The surface we looked at was a patch of strands, with helices and loops alongside, on large ribosomal subunit protein eL20 from Methanomethylophilaceae. The binder modelled against it was a nanobody. Every structure and every effect on binding here came from prediction, so treat them as plausible estimates that nobody measured.

The target sequence was: MKAFRITGTYANPRKRQDFSIEMSGIDEVAVREKALSTLGSKHKLKRREIEIESIVEVPRDQVQSHVVQYEIGE

The nanobody started as: QVQLQESGGGLVQAGDSLRLSCAASGRTDSDYSFGWFRQAPGKEREFVAGIVILYVLTHYADFVKGRFTISRDNVKNTVYLQMNSLKPEDTAVYYCAAVRGTDLADEEGEFAYWGQGTQVTVSS

Structure prediction before any mutation:
């Protein structure tokens, strides 16, 4: 389980906004799907409204989210 | 129950950088979201940037265009707005806001707690 930071944009009905979120996953493919599902379910964004621009692994000591810290084995 | 205090505003020149701070008192742990708004004279208050603490989910208004960065210091319970490449159009009173929840919030009415604001003036 590794930590990633996913960065991209999403469509607000009238304006497009940049976003960045921390997620845990096995690899980039898994974390991409997890980020899309989380943004869609918790933040009411459809997948077609979300554009992912980068996915970067985050070193364990730089993870800020307590949920991600727990998920990667703390 | 949550009190917010902005600081770091001032008079700067175009192209300069400035860092605003929002100190939160009370319990604003992982289930809170914060936002920065701004209001120029004669204009409506507008969203600048927000952070959902639980996921470190940050989001920005389109006009920011990568110039501003919102962040949080977990230890100090302080939210920052780093403003780079400032323009005269960024002149406004900047407000910090907070609400309990993990939804994306980018509208005034979604926030429950507000600071008093800090003036940022950018001269050409």
């Amino acid at each position: 389980m590794k930590a990633f930071r996913i960065t991209g944009t999403y469509a607000n009905p009238r304006k497009r906004q940049d976003f960045s979120i921390e997620m845990s996953g096995i690899d980039e493919v898994a974390v991409r799907e997890k980020a899309l599902s989380t943004l869609g379910s918790k933040h009411k964004l459809k997948r077609r409204e979300i554009e992912i621009e980068s996915i970067v692994e985050v070193p364990r000591d730089q993870v800020q989210s307590h949920v991600v810290q727990y998920e990667i084995g703390e | 129950q949550v009190q917010l205090q902005e600081s770091g505003g001032g008079l700067v020149q175009a192209g300069d950088s400035l860092r605003l701070s929002c100190a939160a008192s009370g319990r604003t742990d992982s289930d809170y979201s914060f936002g920065w708004f701004r209001q120029a004279p004669g204009k409506e208050r507008e969203f600048v940037a927000g952070i959902v603490i639980l996921y470190v989910l940050t989001h920005y208004a389109d006009f920011v265009k990568g110039r501003f960065t919102i962040s949080r210091d977990n230890v100090k319970n302080t939210v920052y707005l780093q403003m780079n490449s400032l323009k005269p159009e960024d002149t406004a009173v900047y407000y910090c806001a907070a609400v309990r929840g993990t939804d994306l919030a980018d509208e005034e009415g979604e926030f429950a707690y507000w600071g008093q604001g800090t003036q940022v003036t950018v001269s050409s």

Residues were numbered sequentially along each chain, without an antibody numbering scheme. Each step was made on the parent sequence, meaning the best design up to that point, and compared with it. At the outset, the nanobody could not be placed reliably on the target.

We began with H59R in CDR2, together with D103E and D106L in CDR3, and the variant underperformed in silico. Neither it nor its parent had a trustworthy binding mode, so there were no contacts to explain the difference.

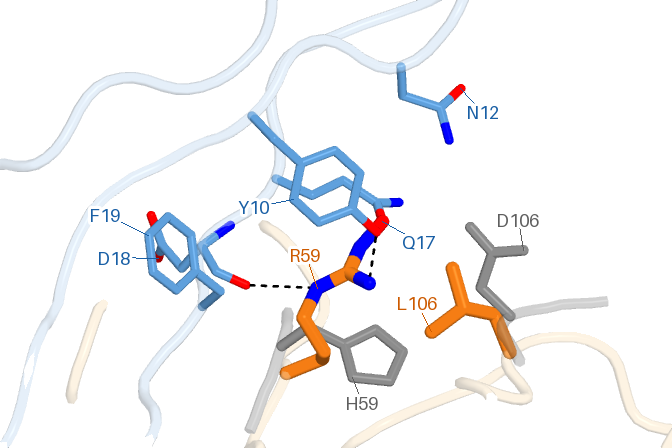
H59R and D106L near target Tyr10, Asn12, Gln17, Asp18 and Phe19, with old side chains in gray, new ones in orange and target residues in blue. These views use one predicted model apiece and draw its polar contacts as dashes; the text follows the consensus of the predictions, so the two can differ.

The next step combined Y55L in CDR2 with D103S and D106E, and it also underperformed the starting sequence. The placement remained uncertain, and no single mutation could be blamed.

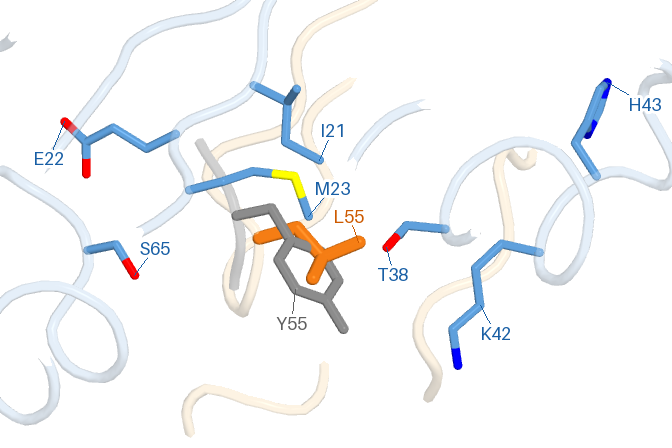
Y55L with target Ile21, Glu22, Met23, Thr38, Lys42 and His43.

Then came S30A in CDR1, with V56W and L57F in CDR2. This variant outperformed the start in silico and became the parent sequence. Now we had an interface to read. The binder's Phe57 nestled among the target's Tyr10, Phe19, Ile21, Leu39 and His43, a largely hydrophobic patch where strands met a helix. Trp56 lay against the target's Glu22 and Gln64, while Ala30 made no consistent contact. The larger aromatic side chains plausibly helped CDR2 settle, although the three mutations arrived together and their shares could not be separated.

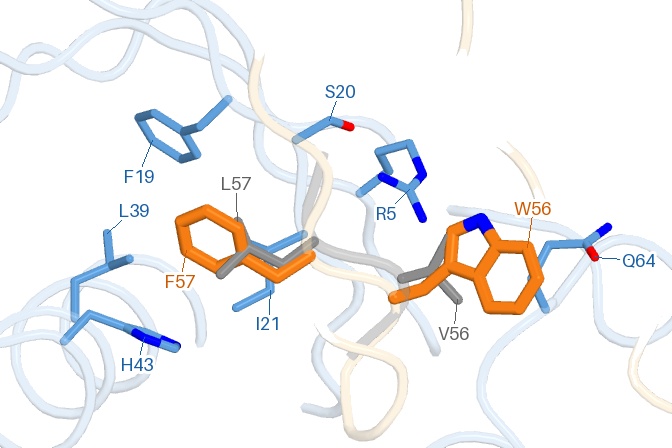
L57F and V56W with target Arg5, Phe19, Ser20, Ile21, Leu39, His43 and Gln64.

H59R, now on its own, ran about level with the parent sequence and was not kept. The binder's histidine had hydrogen-bonded to the target's Tyr10 and Gln17 and rested against Tyr10 and Phe19. Arginine retained only the packing against Tyr10, and the binder's Phe57 lost touch with that tyrosine. Apparently the histidine's contacts were dispensable at this stage.

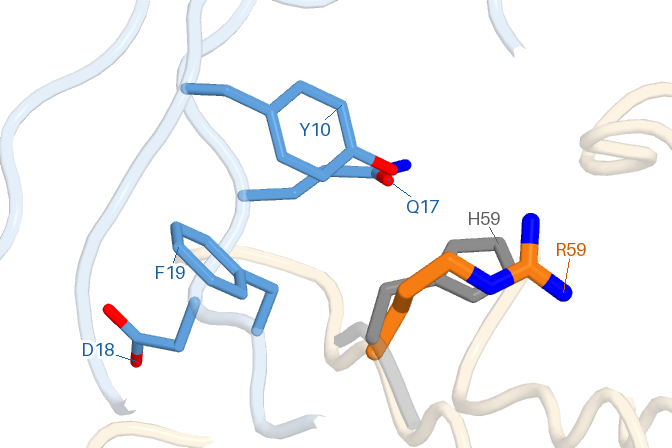
H59R with target Tyr10, Gln17, Asp18 and Phe19.

With D103R, L104F and E107N, all in CDR3, the prediction was again essentially unchanged, and the parent stayed. Leu104 had touched the target's Tyr10 and His43, with its backbone hydrogen-bonded to His43, whereas phenylalanine leaned on Leu39, Lys42 and His43. Asp103 had only grazed Lys42 and His43, and neither Arg103 nor Asn107 held a lasting contact. The salt bridges from the binder's Asp106 and Glu107 to the target's Lys15 disappeared, while Asp106 found a hydrogen bond to Asn12. Gains and losses may simply have cancelled.

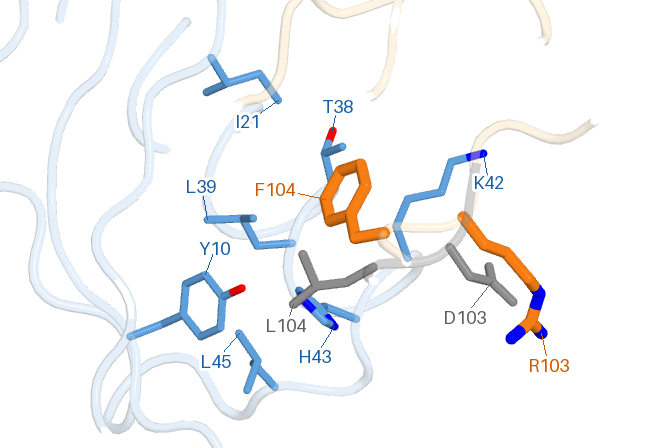
L104F and D103R with target Tyr10, Ile21, Thr38, Leu39, Lys42, His43 and Leu45.

Back in CDR2, Y55S underperformed in silico. The binder's tyrosine had lain against the target's Ile21 and Lys42 and formed a backbone-to-backbone hydrogen bond with Glu22. With serine, the complex could no longer be modelled with confidence. Serine offers the same backbone groups, so the likely problem was a side chain too short to reach the surrounding surface.

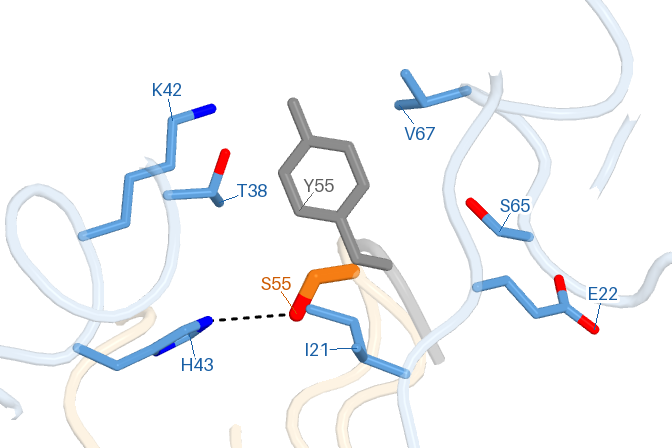
Y55S with target Ile21, Glu22, Thr38, Lys42, His43, Ser65 and Val67.

At the same position, Y55R outperformed the parent sequence by a wide margin and replaced it. Arginine kept the contact with Ile21 and the backbone pairing with Glu22, exchanged Lys42 for Met23, and formed a salt bridge with the target's Glu71. A backbone hydrogen bond to the target's Ser65 also passed from the binder's Leu54 to Arg55. Arginine has a hydrocarbon stem that can lie along nonpolar residues and a charged tip that can reach an acid beyond them. That combination seemed to outweigh the nearby positive charge of the target's Lys34.

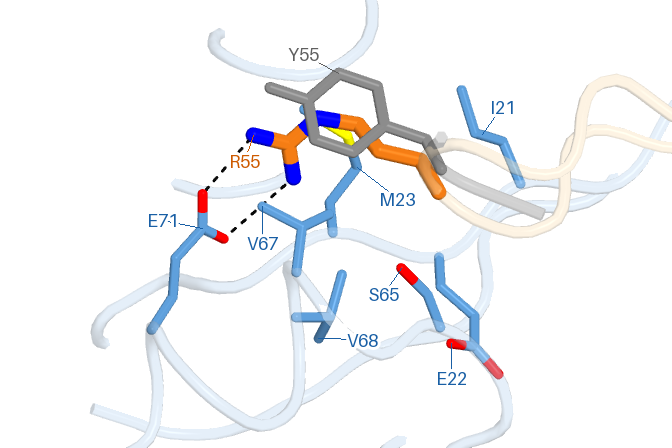
Y55R with target Ile21, Glu22, Met23, Ser65, Val67, Val68 and Glu71.

The step combining W56H, T58M and D106Q underperformed this new parent badly. His56 still touched the target's Glu22 and Gln64, and added packing and hydrogen bonds with Arg5. Met58 preserved the backbone pairing with Ser20, and Gln106 the hydrogen bond to Gln17. Elsewhere, the binder's Asp62 gained contact with the target's Lys15, while His59 let go of Gln17 and Phe19. The smaller ring at 56 or the disturbance of His59 may have mattered, but the contacts did not clearly account for so large a drop.

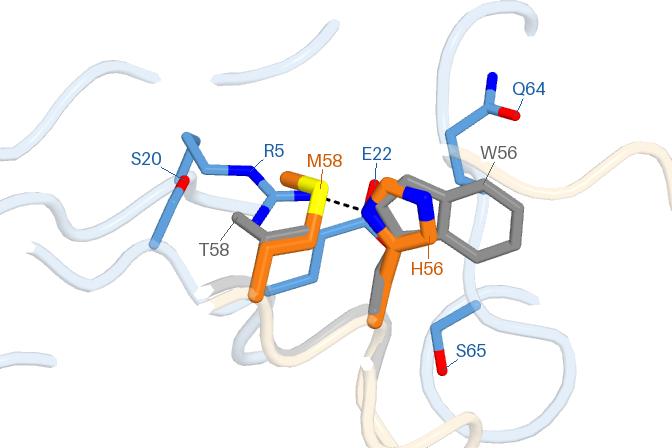
W56H and T58M with target Arg5, Ser20, Glu22, Gln64 and Ser65.

W56F, H59L and D106S together also left the design far behind its parent in silico. In the parent, Trp56 covered the target's Glu22 and Gln64, His59 touched Phe19, and both His59 and Asp106 hydrogen-bonded to Gln17. The variant had no dependable placement. It had a smaller ring at 56 and had changed both partners of Gln17, and either could have contributed.

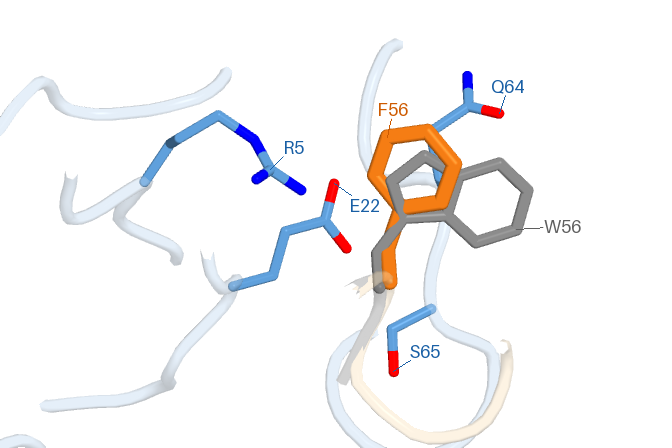
W56F with target Arg5, Glu22, Gln64 and Ser65.

We next had L54F, R55K and L104F, a combination that underperformed heavily. It altered the binder's Leu54 against the target's Val67, Arg55 with its bridge to Glu71, and Leu104 against Tyr10 and His43. The binding mode became uncertain, and this step alone could not tell us which change was responsible.

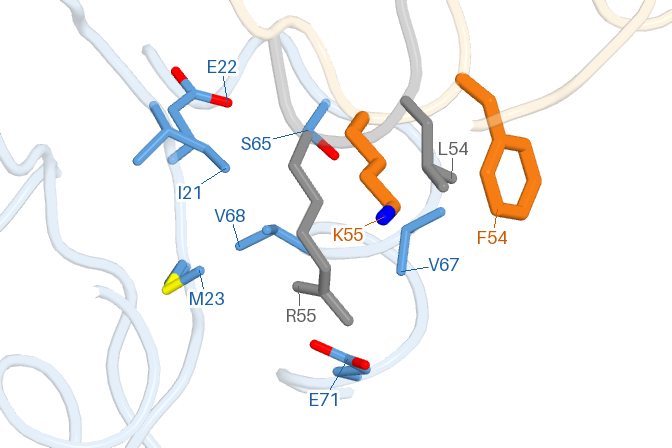
R55K and L54F with target Ile21, Glu22, Met23, Ser65, Val67, Val68 and Glu71.

The single mutation T58F underperformed by a large margin too. The binder's Thr58 had paired its backbone with that of the target's Ser20, and with phenylalanine no convincing complex emerged. Threonine is compact and favors an extended backbone, so perhaps a bulky ring fitted poorly beside the target strand. Methionine had preserved the pairing earlier, though in a variant that also fared poorly.

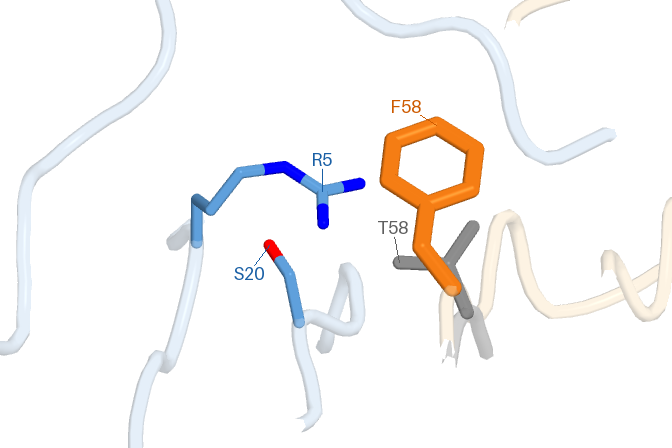
T58F with target Arg5 and Ser20.

In CDR3, L104R strongly outperformed the parent sequence in silico and was carried forward. Arginine retained leucine's contacts with the target's Tyr10 and His43, including the backbone hydrogen bond. It also reached Leu45 and made new hydrogen bonds to Asn12 and to the backbone of His43. Elsewhere, the binder's Val52 came against His43, and Asp62 against the target's Arg16. The site offered nonpolar surface with polar groups around it, and arginine could probably use both, whereas the side chains of leucine and phenylalanine could not form those hydrogen bonds.

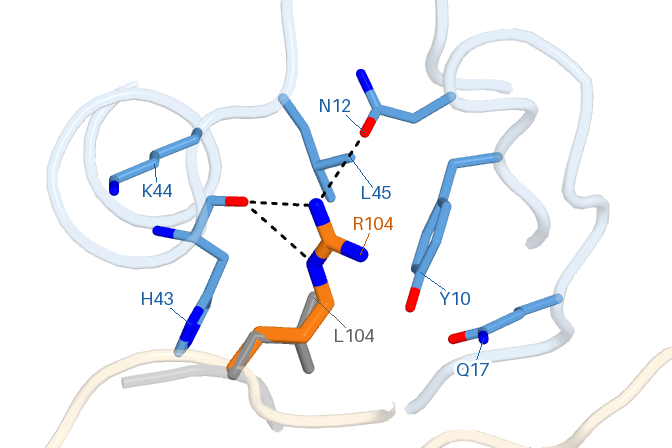
L104R with target Tyr10, Asn12, Gln17, His43, Lys44 and Leu45.

On that parent, W56R underperformed sharply. The binder's tryptophan had rested on the target's Glu22 and Gln64, and without it the nanobody's position became unreliable. You might have expected arginine to suit a neighboring glutamate. The result suggested instead that the broad, rigid ring mattered more, which also fitted the poor showing of the variants carrying histidine or phenylalanine here.

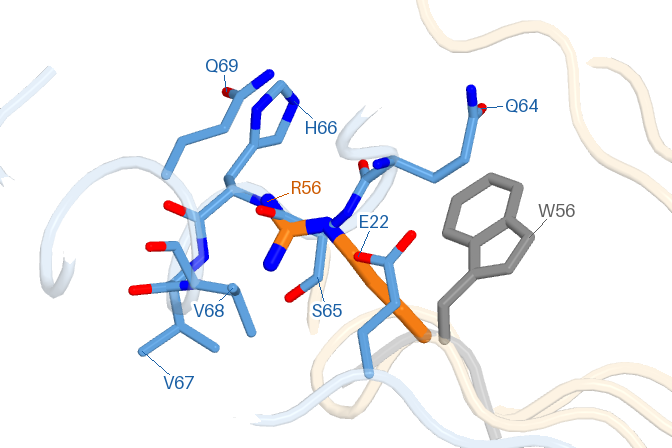
W56R laid onto the earlier design's pose, with target Glu22, Gln64, Ser65, His66, Val67, Val68 and Gln69.

R55K, this time alone, fell far short of the parent in silico. Arg55 had been lying along the target's Ile21, Met23 and Val67 while bridging to Glu71, and the lysine variant could not be confidently placed. Positive charge was evidently not enough. Arginine's longer reach and flat guanidinium group probably supplied a fit that lysine lacked, and tyrosine, which had supported a defined interface, was also long and flat-ended.

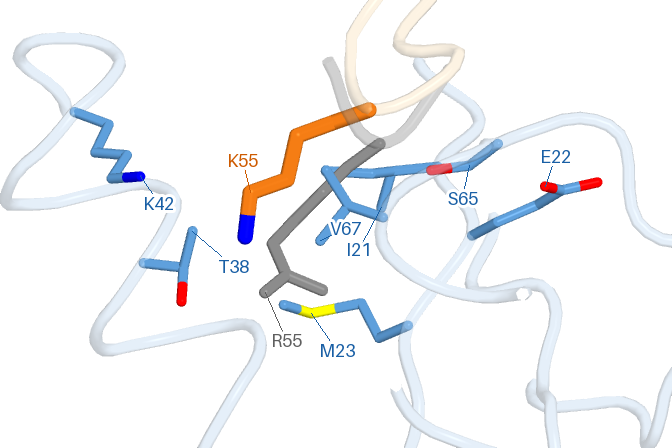
R55K with target Ile21, Glu22, Met23, Thr38, Lys42, Ser65 and Val67.

T102I, in CDR3, underperformed by a long way. The binder's threonine had only brushed the target's Lys42 and His43, and isoleucine actually sat more firmly against Lys42. The contacts did not explain the loss, and a closer touch was no guarantee of a better design.

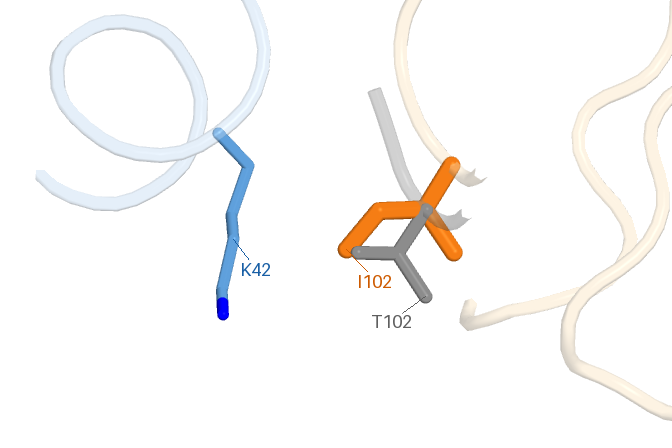
T102I with target Lys42.

Next door, D103P also came out far below the parent sequence. Aspartate had been at the very fringe of the target's Lys42 and His43, and proline made no persistent contact. The other changes lay further away. The hydrogen bond to the target's Ser65 moved from the binder's Arg55 back to Leu54, His59 lost its bond to Gln17, and Asp62 lost its backbone pairing with Arg16. Proline restricts the backbone, so it may have reshaped CDR3 and shifted how the whole nanobody sat.

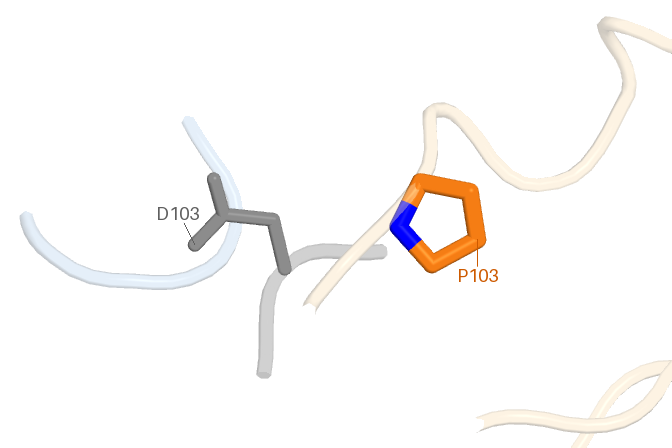
D103P, with the old binder laid onto the new pose and no target residue close enough to be drawn.

With F57I, the design underperformed severely in silico. The binder's phenylalanine had occupied the patch formed by the target's Phe19, Ile21, Leu39 and His43, and isoleucine yielded no well-defined complex. Hydrophobicity alone seemed insufficient, presumably because a shorter, branched side chain could not fill the space as the ring had.

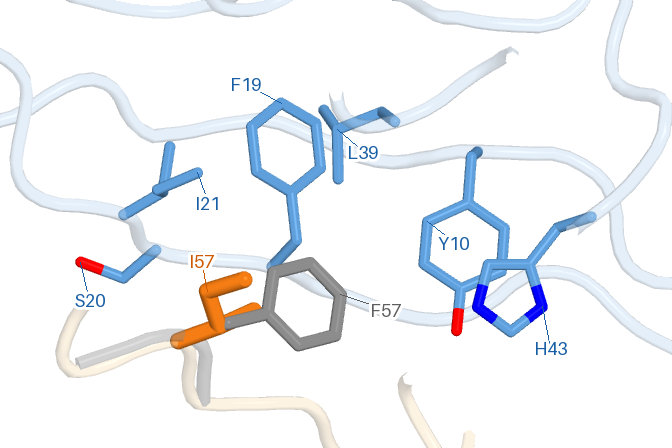
F57I with target Tyr10, Phe19, Ser20, Ile21, Leu39 and His43.

F57Q likewise underperformed the parent by a great deal, and again the binding mode was unresolved. Glutamine removed the ring and offered a polar amide to that same largely nonpolar patch, which was probably a poor match in both shape and chemistry.

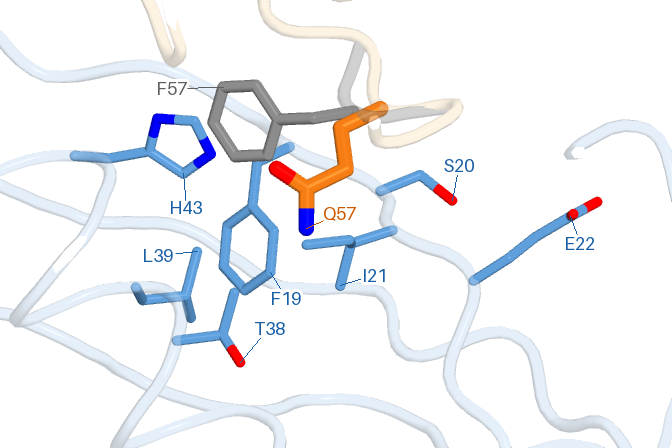
F57Q laid onto the earlier design's pose, with target Phe19, Ser20, Ile21, Glu22, Thr38, Leu39 and His43.

The best design overall therefore carried S30A, Y55R, V56W, L57F and L104R. It far outperformed the starting nanobody in silico, and its interface was predicted with confidence.

Its sequence was: QVQLQESGGGLVQAGDSLRLSCAASGRTDADYSFGWFRQAPGKEREFVAGIVILRWFTHYADFVKGRFTISRDNVKNTVYLQMNSLKPEDTAVYYCAAVRGTDRADEEGEFAYWGQGTQVTVSS

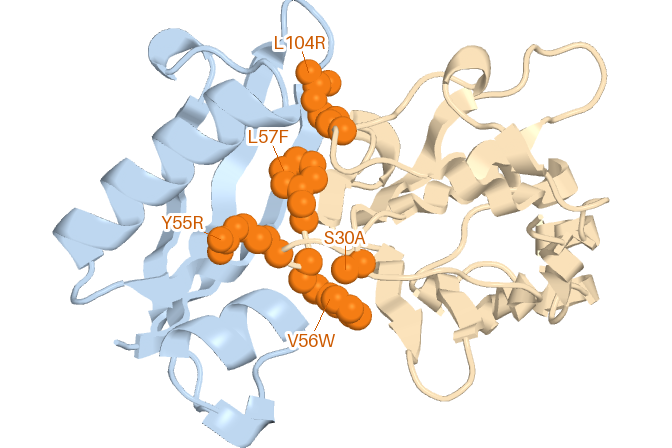
The whole final complex, with the target in pale blue, the binder in pale orange and the side chains that differ from the start as orange spheres.

So what did this target want from a binder? The predictions favored a stretch of CDR2 and framework running along the target's strand, with binder residues 55, 58, 60 and 62 pairing backbones with Glu22, Ser20, Asp18 and Arg16. Along that stretch they favored arginine at 55, reaching past Ile21 and Met23 to Glu71, and tryptophan at 56, over Glu22 and Gln64. They favored phenylalanine at 57 for the hydrophobic patch and a compact threonine at 58. In CDR3 they favored arginine at 104, combining packing with hydrogen bonds around Tyr10, Asn12 and His43. The binder's Asp106 and Glu107 met the target's Lys15, although neither was tested alone.

The changes to avoid, by these predictions, were serine or lysine at 55, giving up the aromatic rings at 56 and 57, a bulky ring at 58, and isoleucine at 102 or proline at 103, even though those two positions hardly met the target. Above all, the modelled surface favored side chains of the right shape, and matching charge or hydrophobicity alone was not enough.